Engineer: The target is a DUF6922 domain-containing protein from Bacteroidota: MKANITVNDFSKHLFWDVDLDRFDLQKHKVQLIHKVLEYGKIEDWNLIKACYGMETIKEVCLNLRSLDPVALSFVATLFKIDKKEFRYYRHKQSVQNYWNS

The starting antibody Fv, with its heavy chain (HC) and light chain (LC) each numbered sequentially, is: VH: QVQLVQSGAEVKKPGASVKVSCKAFGYTFTDYNIHWVRQAPGQGLEWVGWINPASGKTNYAQKFQGRVTMTRDTSISTAYMELSRLRSDDTAVYYCARKDFEKPENDIWGQGTMVTVSS VL: DIQMTQSPSSVSASVGDRVTIACRASESVITSLNWYQQRPGKAPQLLIQAAINLGSGVPSRFSGSGSGTDFTLTINSLQPEDFATYYCQQNRGPPVTFGGGTKLEIK

This is the structural model for those sequences.
């Protein structure tokens, strides 16, 4: 994690359910990237790019347990990755196959 | 074993206050927010707010703003919810719940505290 | 406030049946939708987190689906312990709101 970016630089609405004093950008990077992808503004996206870099964001996105279909389409297009490579997609298919048998 | 144990049932008159306690066992009390949720008899669930036990910061549903106070005593791992100027529609079971921000699939709930407001 | 509407309000079913419960939000909650199970006289227990993720210790016969405004809880092969009331709950923003509940009764 780089730069002097703090949690206070992000849009306030992302943190309605947490105490900012307890939020650590390194410890909670997965939660922050997820919040920004689903609820963030373009400014928040630019901040996580600066904080974590595109490779870290890509790795986090691939391993999220859930992701909004619009956000999924965005990151799949951005990183040029087939939607089938995402954990959320594989989990959904696994559950579907289990119930269909 | 992780659990939340709440204080016993309360009977109050309109206009009084009630203070419900929620004692935590089996984990580091200050690491997790405590949410309060109530349920009127035969009704659904209604969120009251949360407290961060480490800092004492709170977030209250606007419906309860000005009537609810959430506090804690970290030395005995206990959260409190006080509701003032009680009225009959405050009659409900009041639950405390530990929410895990990092592992949100893990919920722990207290057994509930019945608060009855009647003249 | 985001209003949560559940349907049906009650359902009668037998052990072994498949039951589907719907929840609709008055505005998009994206994936911020949980399902709770409440047995009579007990506290609610988390069943599904973030629309699809099973809560800790929840059997695989439970599943969730949906995103945005329309969500579904499915229970496959009902067991005797599944006769309870089920609530959906959004946590996209304050105040946290719950659906009116769906009571699942033994036939």
């Amino acid at each position: 994690m780089k730069a002097n970016i703090t949690v206070n630089d992000f849009s306030k609405h992302l943190f309605w359910d947490v105490d900012l004093d307890r939020f650590d950008l390194q410890k909670h990077k997965v939660q922050l990237i997820h919040k920004v992808l689903e609820y963030g503004k373009i400014e928040d996206w630019n901040l996580i790019k600066a904080c974590y870099g595109m490779e870290t964001i890509k790795e986090v996105c691939l391993n999220l347990r859930s992701l909004d279909p619009v956000a999924l389409s965005f990151v799949a297009t951005l990183f040029k990755i087939d939607k089938k490579e995402f954990r959320y997609y594989r989990h959904k298919q696994s559950v579907q196959n289990y119930w269909n048998s | 074993q992780v659990q939340l144990v709440q204080s016993g049932a309360e009977v109050k008159k309109p206009g009084a206050s009630v203070k419900v306690s929620c004692k935590a066992f089996g984990y580091t009390f200050t690491d997790y927010n405590i949410h309060w949720v109530r349920q009127a008899p035969g009704q659904g669930l209604e969120w009251v707010g949360w407290i961060n036990p480490a800092s004492g910061k709170t977030n209250y549903a606007q419906k309860f703003q000005g009537r609810v106070t959430m506090t804690r005593d970290t030395s005995i791992s206990t959260a409190y919810m006080e509701l003032s100027r009680l009225r009959s529609d405050d009659t409900a079971v009041y639950y405390c719940a530990r929410k895990d921000f990092e592992k949100p699939e893990n919920d722990i709930w207290g057994q509930g505290t019945m608060v009855t407001v009647s003249s | 406030d985001i209003q949560m509407t559940q349907s049906p309000s009650s359902v009668s079913a037998s052990v072994g049946d498949r039951v589907t419960i719907a929840c609709r939000a008055s505005e998009s909650v994206i994936t911020s939708l949980n399902w709770y199970q409440q047995r009579p006289g007990k506290a609610p227990q988390l069943l599904i987190q973030a629309a699809i993720n099973l809560g800790s210790g929840v059997p695989s016969r439970f599943s969730g689906s949906g995103s945005g405004t329309d969500f579904t809880l499915t229970i496959n092969s009902l067991q005797p312990e599944d006769f309870a009331t089920y609530y959906c709950q959004q946590n996209r923003g304050p105040p946290v709101t719950f659906g009116g509940g769906t009571k699942l009764e033994i036939k």

Analyst: Every structure and binding outcome here is a prediction, and nothing is measured.

Engineer: Evaluate LC arginine 92 to lysine: better binder, worse binder, or equivalent?

Analyst: Equivalent, by prediction, so the starting design remains the current lead. Either residue at this CDR-L3 position rests against target Tyr39 and hydrogen-bonds to target Trp16 through its backbone. Lysine preserves the charge and the long aliphatic stem, which probably explains why little changes.

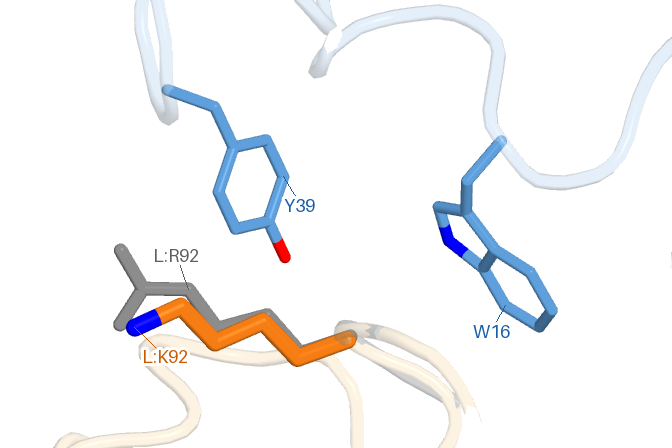
LC arginine 92 to lysine, with the old side chain gray, the new one orange, and target Trp16 and Tyr39 blue. Only one of the repeated predictions is pictured each time, with dashes for its possible hydrogen bonds; some don't hold up in repeat predictions, and the text doesn't count them.

Engineer: Is the effect of LC isoleucine 52 to asparagine on affinity positive, negative, or null?

Analyst: Negative in the predictions, so isoleucine stays. From CDR-L2 it packs against target Ser66 and Tyr88, whereas the asparagine variant has no reliable bound structure. A polar amide may be a poor substitute for hydrocarbon beside the tyrosine ring.

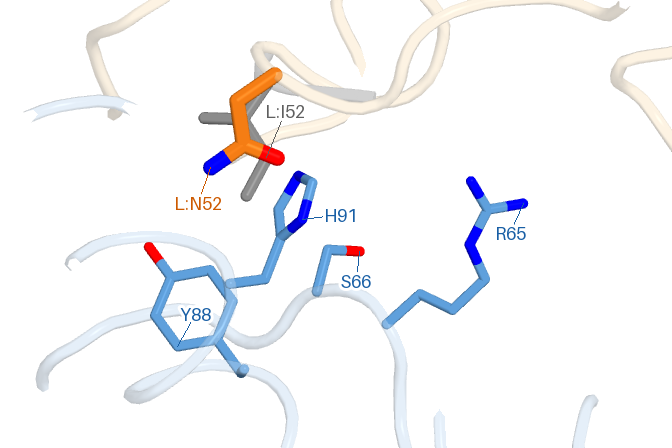
LC isoleucine 52 to asparagine, with target Arg65, Ser66, Tyr88 and His91.

Engineer: Suppose HC glutamate 102 to glutamine were present. Would the antibody become a poorer binder?

Analyst: Yes, it is predicted to be a far poorer one, and the mutation is dropped. This CDR-H3 glutamate forms a salt bridge with target Lys27, and both touches and hydrogen-bonds to target His28. With glutamine, the antibody cannot be placed with confidence. Glutamine is similar in size but neutral, so the negative charge is probably what matters.

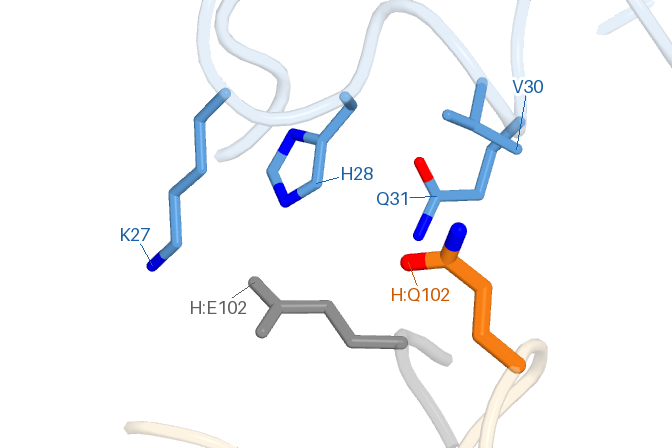
HC glutamate 102 to glutamine, overlaid on the current lead's pose, with target Lys27, His28, Val30 and Gln31.

Engineer: Does the antibody bind better with LC proline 94 to aspartate?

Analyst: No, predicted binding is worse, and proline is kept. Its ring in CDR-L3 lies against target Trp16, while aspartate leaves the binding mode uncertain. The mutation may cost both a nonpolar contact and the loop rigidity that proline supplies.

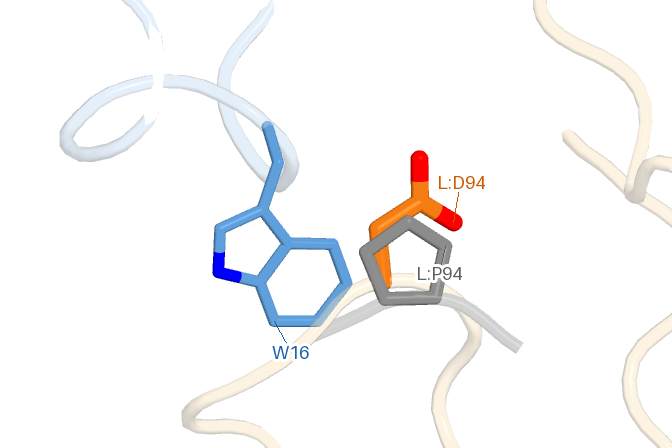
LC proline 94 to aspartate, with target Trp16.

Engineer: Is HC lysine 57 to glycine a gain or a loss for binding?

Analyst: Seemingly neither; it is a wash as modelled, and the current lead stands. Neither residue at this CDR-H2 position makes lasting contact with the target, so removing the side chain appears to cost little.

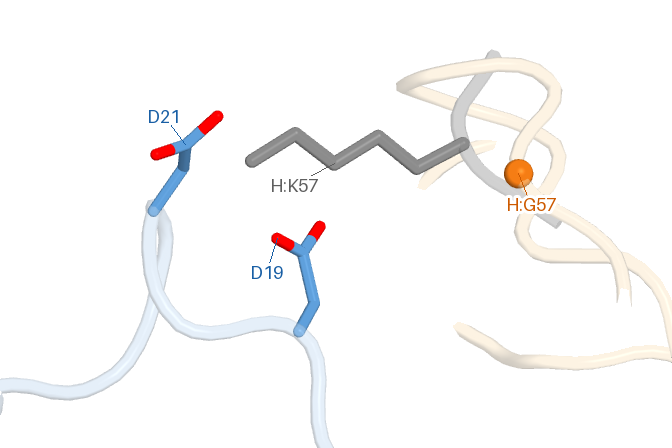
HC lysine 57 to glycine, with target Asp19 and Asp21.

Engineer: Should I expect LC glycine 93 to proline to leave binding intact, or change it?

Analyst: Expect it to leave binding intact. Both residues only graze target Trp16 from CDR-L3. Elsewhere, hydrogen bonds appear between the LC Ile52 backbone and target His91, and between LC Ser63 and target Trp99. Meanwhile, target Asp68 loses its packing with LC Thr31 and its hydrogen bond with LC Ser67. These shifts may offset each other, and glycine stays.

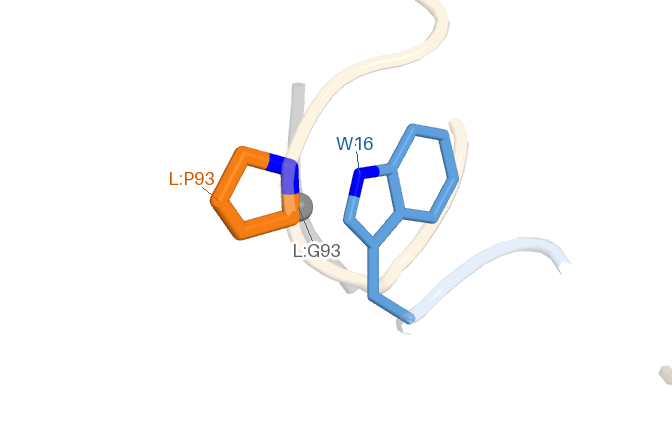
LC glycine 93 to proline, with target Trp16.

Engineer: Evaluate HC lysine 57 to arginine: better, worse, or equivalent?

Analyst: Equivalent in the predictions, so lysine remains. Arginine keeps the positive charge but likewise finds no steady partner on the target. Together with the glycine variant, this suggests that the side chain here contributes little.

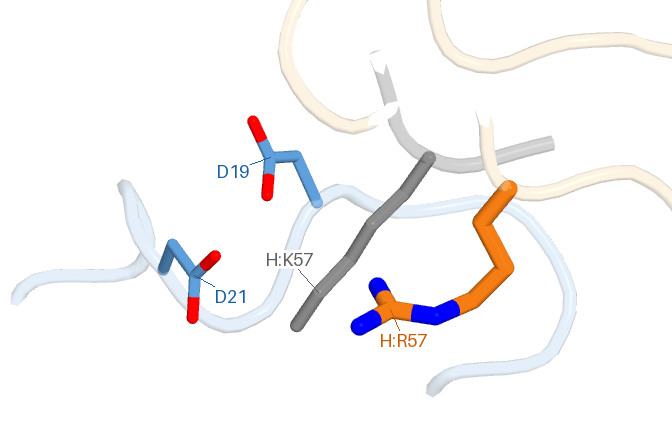
HC lysine 57 to arginine, with target Asp19 and Asp21.

Engineer: Is the effect of LC valine 96 to isoleucine on affinity positive, negative, or null?

Analyst: Null, as computed, and valine stays. Both branched hydrocarbons meet target Trp16 from CDR-L3, although LC Thr31 no longer packs against target Asp68 in the variant. The extra carbon seems to fit without adding anything useful.

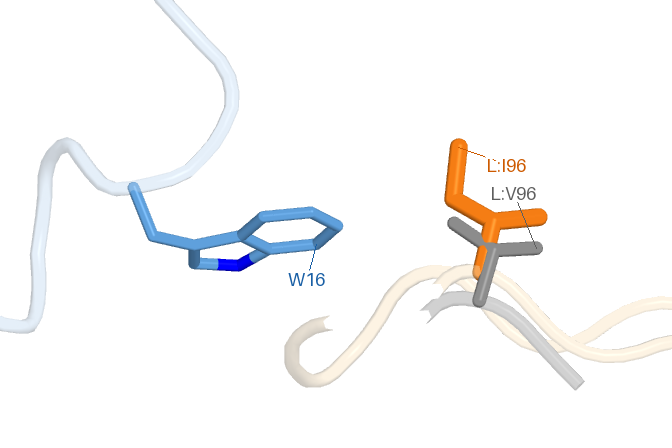
LC valine 96 to isoleucine, with target Trp16.

Engineer: Suppose the mutation is LC proline 94 to methionine. Does that make a poorer binder?

Analyst: Yes, a poorer one by prediction, so it is set aside. Proline's contact with target Trp16 gives way to a complex with no dependable arrangement. Since nonpolar methionine falls short as aspartate does, the position probably needs proline's compact shape or its restraint on the backbone.

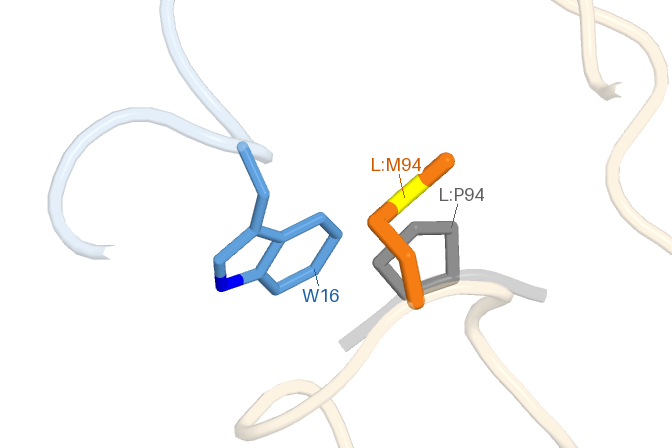
LC proline 94 to methionine, with target Trp16.

Engineer: Does the antibody bind better with HC serine 55 to lysine?

Analyst: Yes, predicted binding is better, and this variant becomes the current lead. The short CDR-H2 serine has no stable contact with the target. Lysine reaches target Asp21, lying against it and forming a salt bridge. Its length and complementary charge are the likely reasons for the gain.

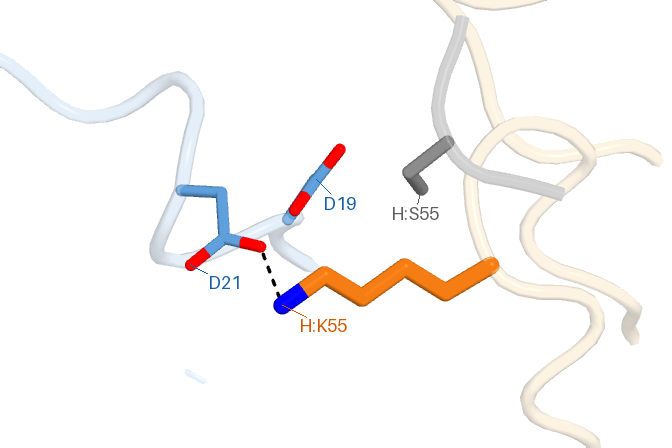
HC serine 55 to lysine, with target Asp19 and Asp21.

Engineer: On that lead, is LC asparagine 53 to glutamine a gain or a loss?

Analyst: Seemingly neither in the predictions, so asparagine is retained. It sits in CDR-L2 against target Arg65. The longer glutamine touches and hydrogen-bonds to target Arg65 and Ser66. Those bonds bring no clear benefit, perhaps because they replace bonds to water.

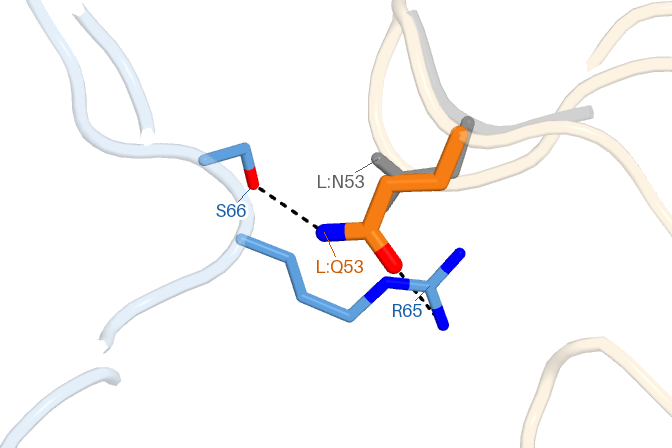
LC asparagine 53 to glutamine, with target Arg65 and Ser66.

Engineer: Should I expect LC isoleucine 52 to phenylalanine to leave binding intact, or change it?

Analyst: Expect a change for the worse, so the current lead holds. Isoleucine fits against target Ser66 and Tyr88, but phenylalanine yields no trustworthy placement. Being hydrophobic is apparently not enough here, and the rigid ring may be too bulky.

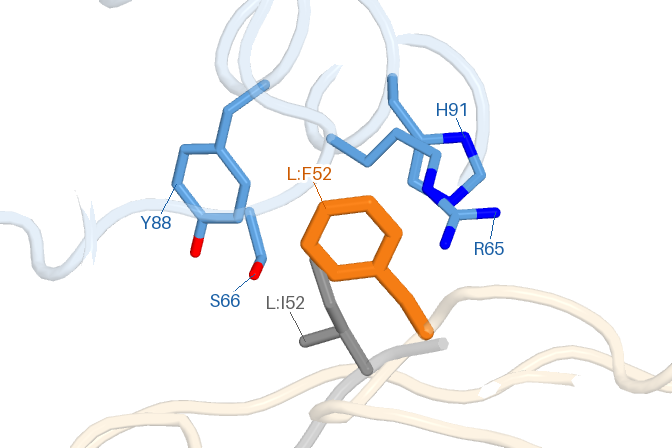
LC isoleucine 52 to phenylalanine, with target Arg65, Ser66, Tyr88 and His91.

Engineer: Evaluate LC isoleucine 30 to proline: better binder, worse binder, or equivalent?

Analyst: A far better binder by prediction, and the mutation joins HC Lys55 in the current lead. In CDR-L1, proline meets target Glu38, Tyr39 and Asp68 just as isoleucine does, while neighbouring LC Thr31 gains packing against target Leu67. That modest difference does not readily explain so large a gain. Proline may hold the loop in a shape that suits this surface.

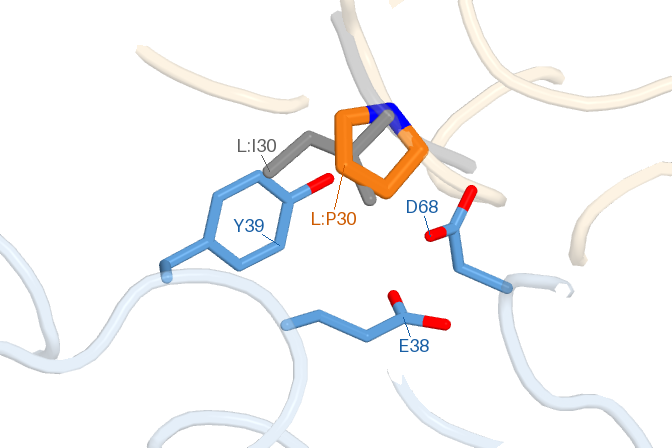
LC isoleucine 30 to proline, with target Glu38, Tyr39 and Asp68.

Engineer: Is the effect of LC asparagine 53 to tyrosine positive, negative, or null?

Analyst: Negative for predicted affinity, so asparagine stays. Tyrosine keeps the contact with target Arg65, hydrogen-bonds to its backbone, and extends to target Ser66 and His91. LC Gln49 also gains a hydrogen bond to target Arg65. However, LC Ile52 loses its contact with target Ser66, and LC Ser67 its hydrogen bond to target Asp68. The large ring may make its own contacts at the expense of the surrounding fit.

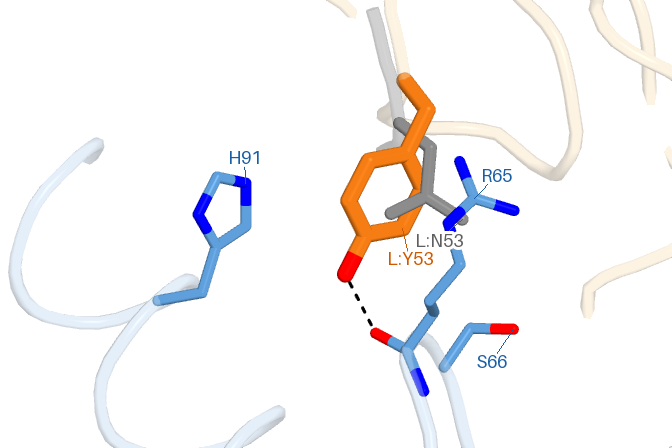
LC asparagine 53 to tyrosine, with target Arg65, Ser66 and His91.

Engineer: Suppose HC asparagine 59 to arginine were present. Would binding be poorer?

Analyst: No, it is modelled as about as good as before, and the current lead is unchanged. Either residue at this CDR-H2 position merely brushes target Trp16, so the added length and charge seem to find no use.

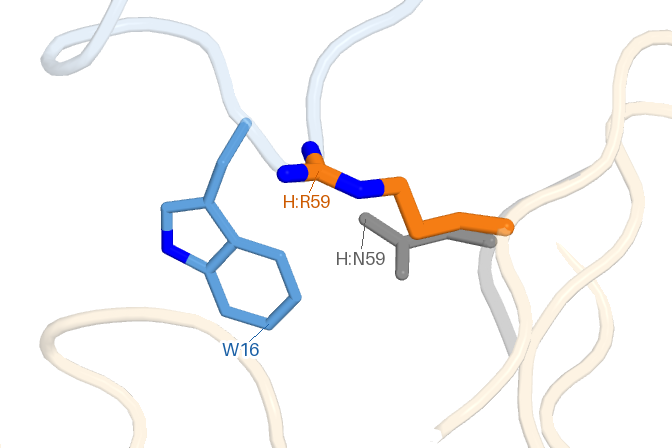
HC asparagine 59 to arginine, with target Trp16.

Engineer: Does the antibody bind better with LC arginine 92 to isoleucine?

Analyst: Yes, better in the predictions, and the mutation enters the current lead. The backbone hydrogen bond to target Trp16 and the packing against target Tyr39 both persist, so the contacts alone do not explain it. Since lysine makes little difference in the starting design, an uncharged, branched side chain may suit these aromatic neighbours better than a flexible, positive one.

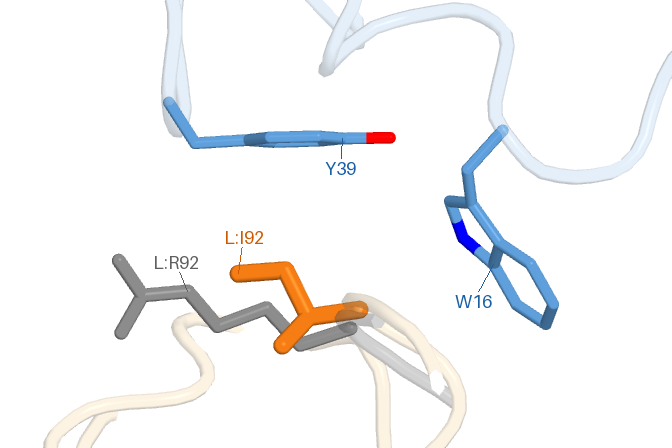
LC arginine 92 to isoleucine, with target Trp16 and Tyr39.

Engineer: Is LC isoleucine 52 to threonine a gain or a loss?

Analyst: Seemingly a wash for predicted binding, so isoleucine remains. Threonine keeps the contact with target Tyr88 but loses the one with target Ser66. Like isoleucine, and unlike asparagine or phenylalanine, it branches at the beta carbon. That shape may matter more here than whether the side chain is polar.

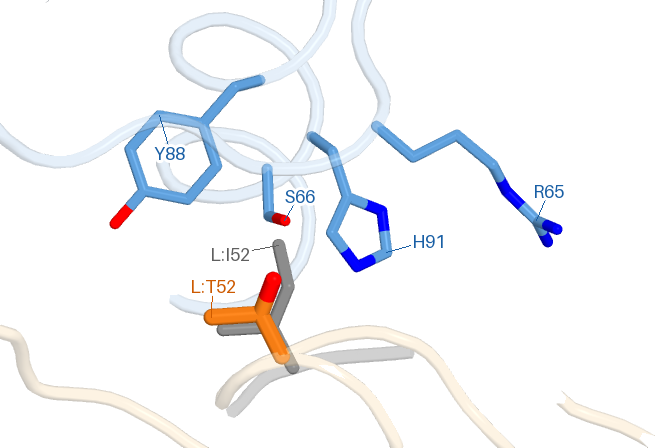
LC isoleucine 52 to threonine, with target Arg65, Ser66, Tyr88 and His91.

Engineer: Which variant ranks best overall?

Analyst: The one combining HC serine 55 to lysine, LC isoleucine 30 to proline and LC arginine 92 to isoleucine. It is predicted to bind far better than the start, with a confidently modelled interface. Its sequence is: VH: QVQLVQSGAEVKKPGASVKVSCKAFGYTFTDYNIHWVRQAPGQGLEWVGWINPAKGKTNYAQKFQGRVTMTRDTSISTAYMELSRLRSDDTAVYYCARKDFEKPENDIWGQGTMVTVSS VL: DIQMTQSPSSVSASVGDRVTIACRASESVPTSLNWYQQRPGKAPQLLIQAAINLGSGVPSRFSGSGSGTDFTLTINSLQPEDFATYYCQQNIGPPVTFGGGTKLEIK

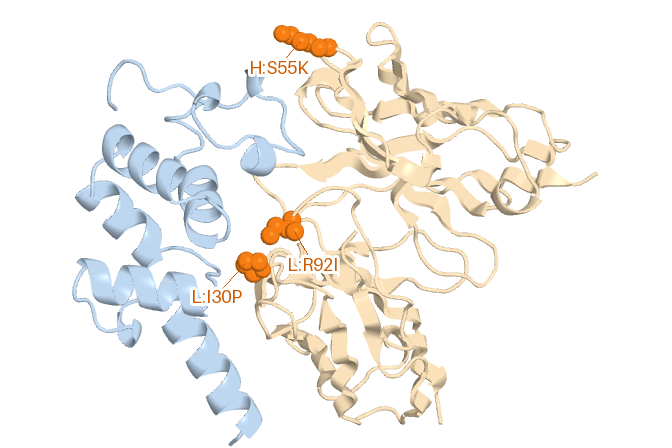
The whole final complex, with the target pale blue, the antibody pale orange, and side chains that differ from the start as orange spheres.

Engineer: What does this target want from a binder?

Analyst: On the HC side, the predictions favor complementary charges: glutamate at HC 102 for target Lys27, and lysine at HC 55 for target Asp21. In the final model, HC Asp31 also pairs with target Arg22, and HC Phe101 nestles among target Val18, Phe23, His28, Gln31 and Lys35, though no variant tests either position.

On the LC side, they favor compact, rigid or branched residues. That means proline at LC 30 against target Glu38 and Asp68, isoleucine at LC 92 against target Tyr39, and a beta-branched residue at LC 52 against target Tyr88. Target Trp16 is served by proline at LC 94 and valine or isoleucine at LC 96.

They disfavor neutralizing HC Glu102, replacing LC Pro94, putting asparagine at LC 52, or placing an aromatic ring at LC 52 or 53. Mutations at HC 57 and 59, which hardly engage the target, offer little, and extra contacts alone do not ensure better predicted binding.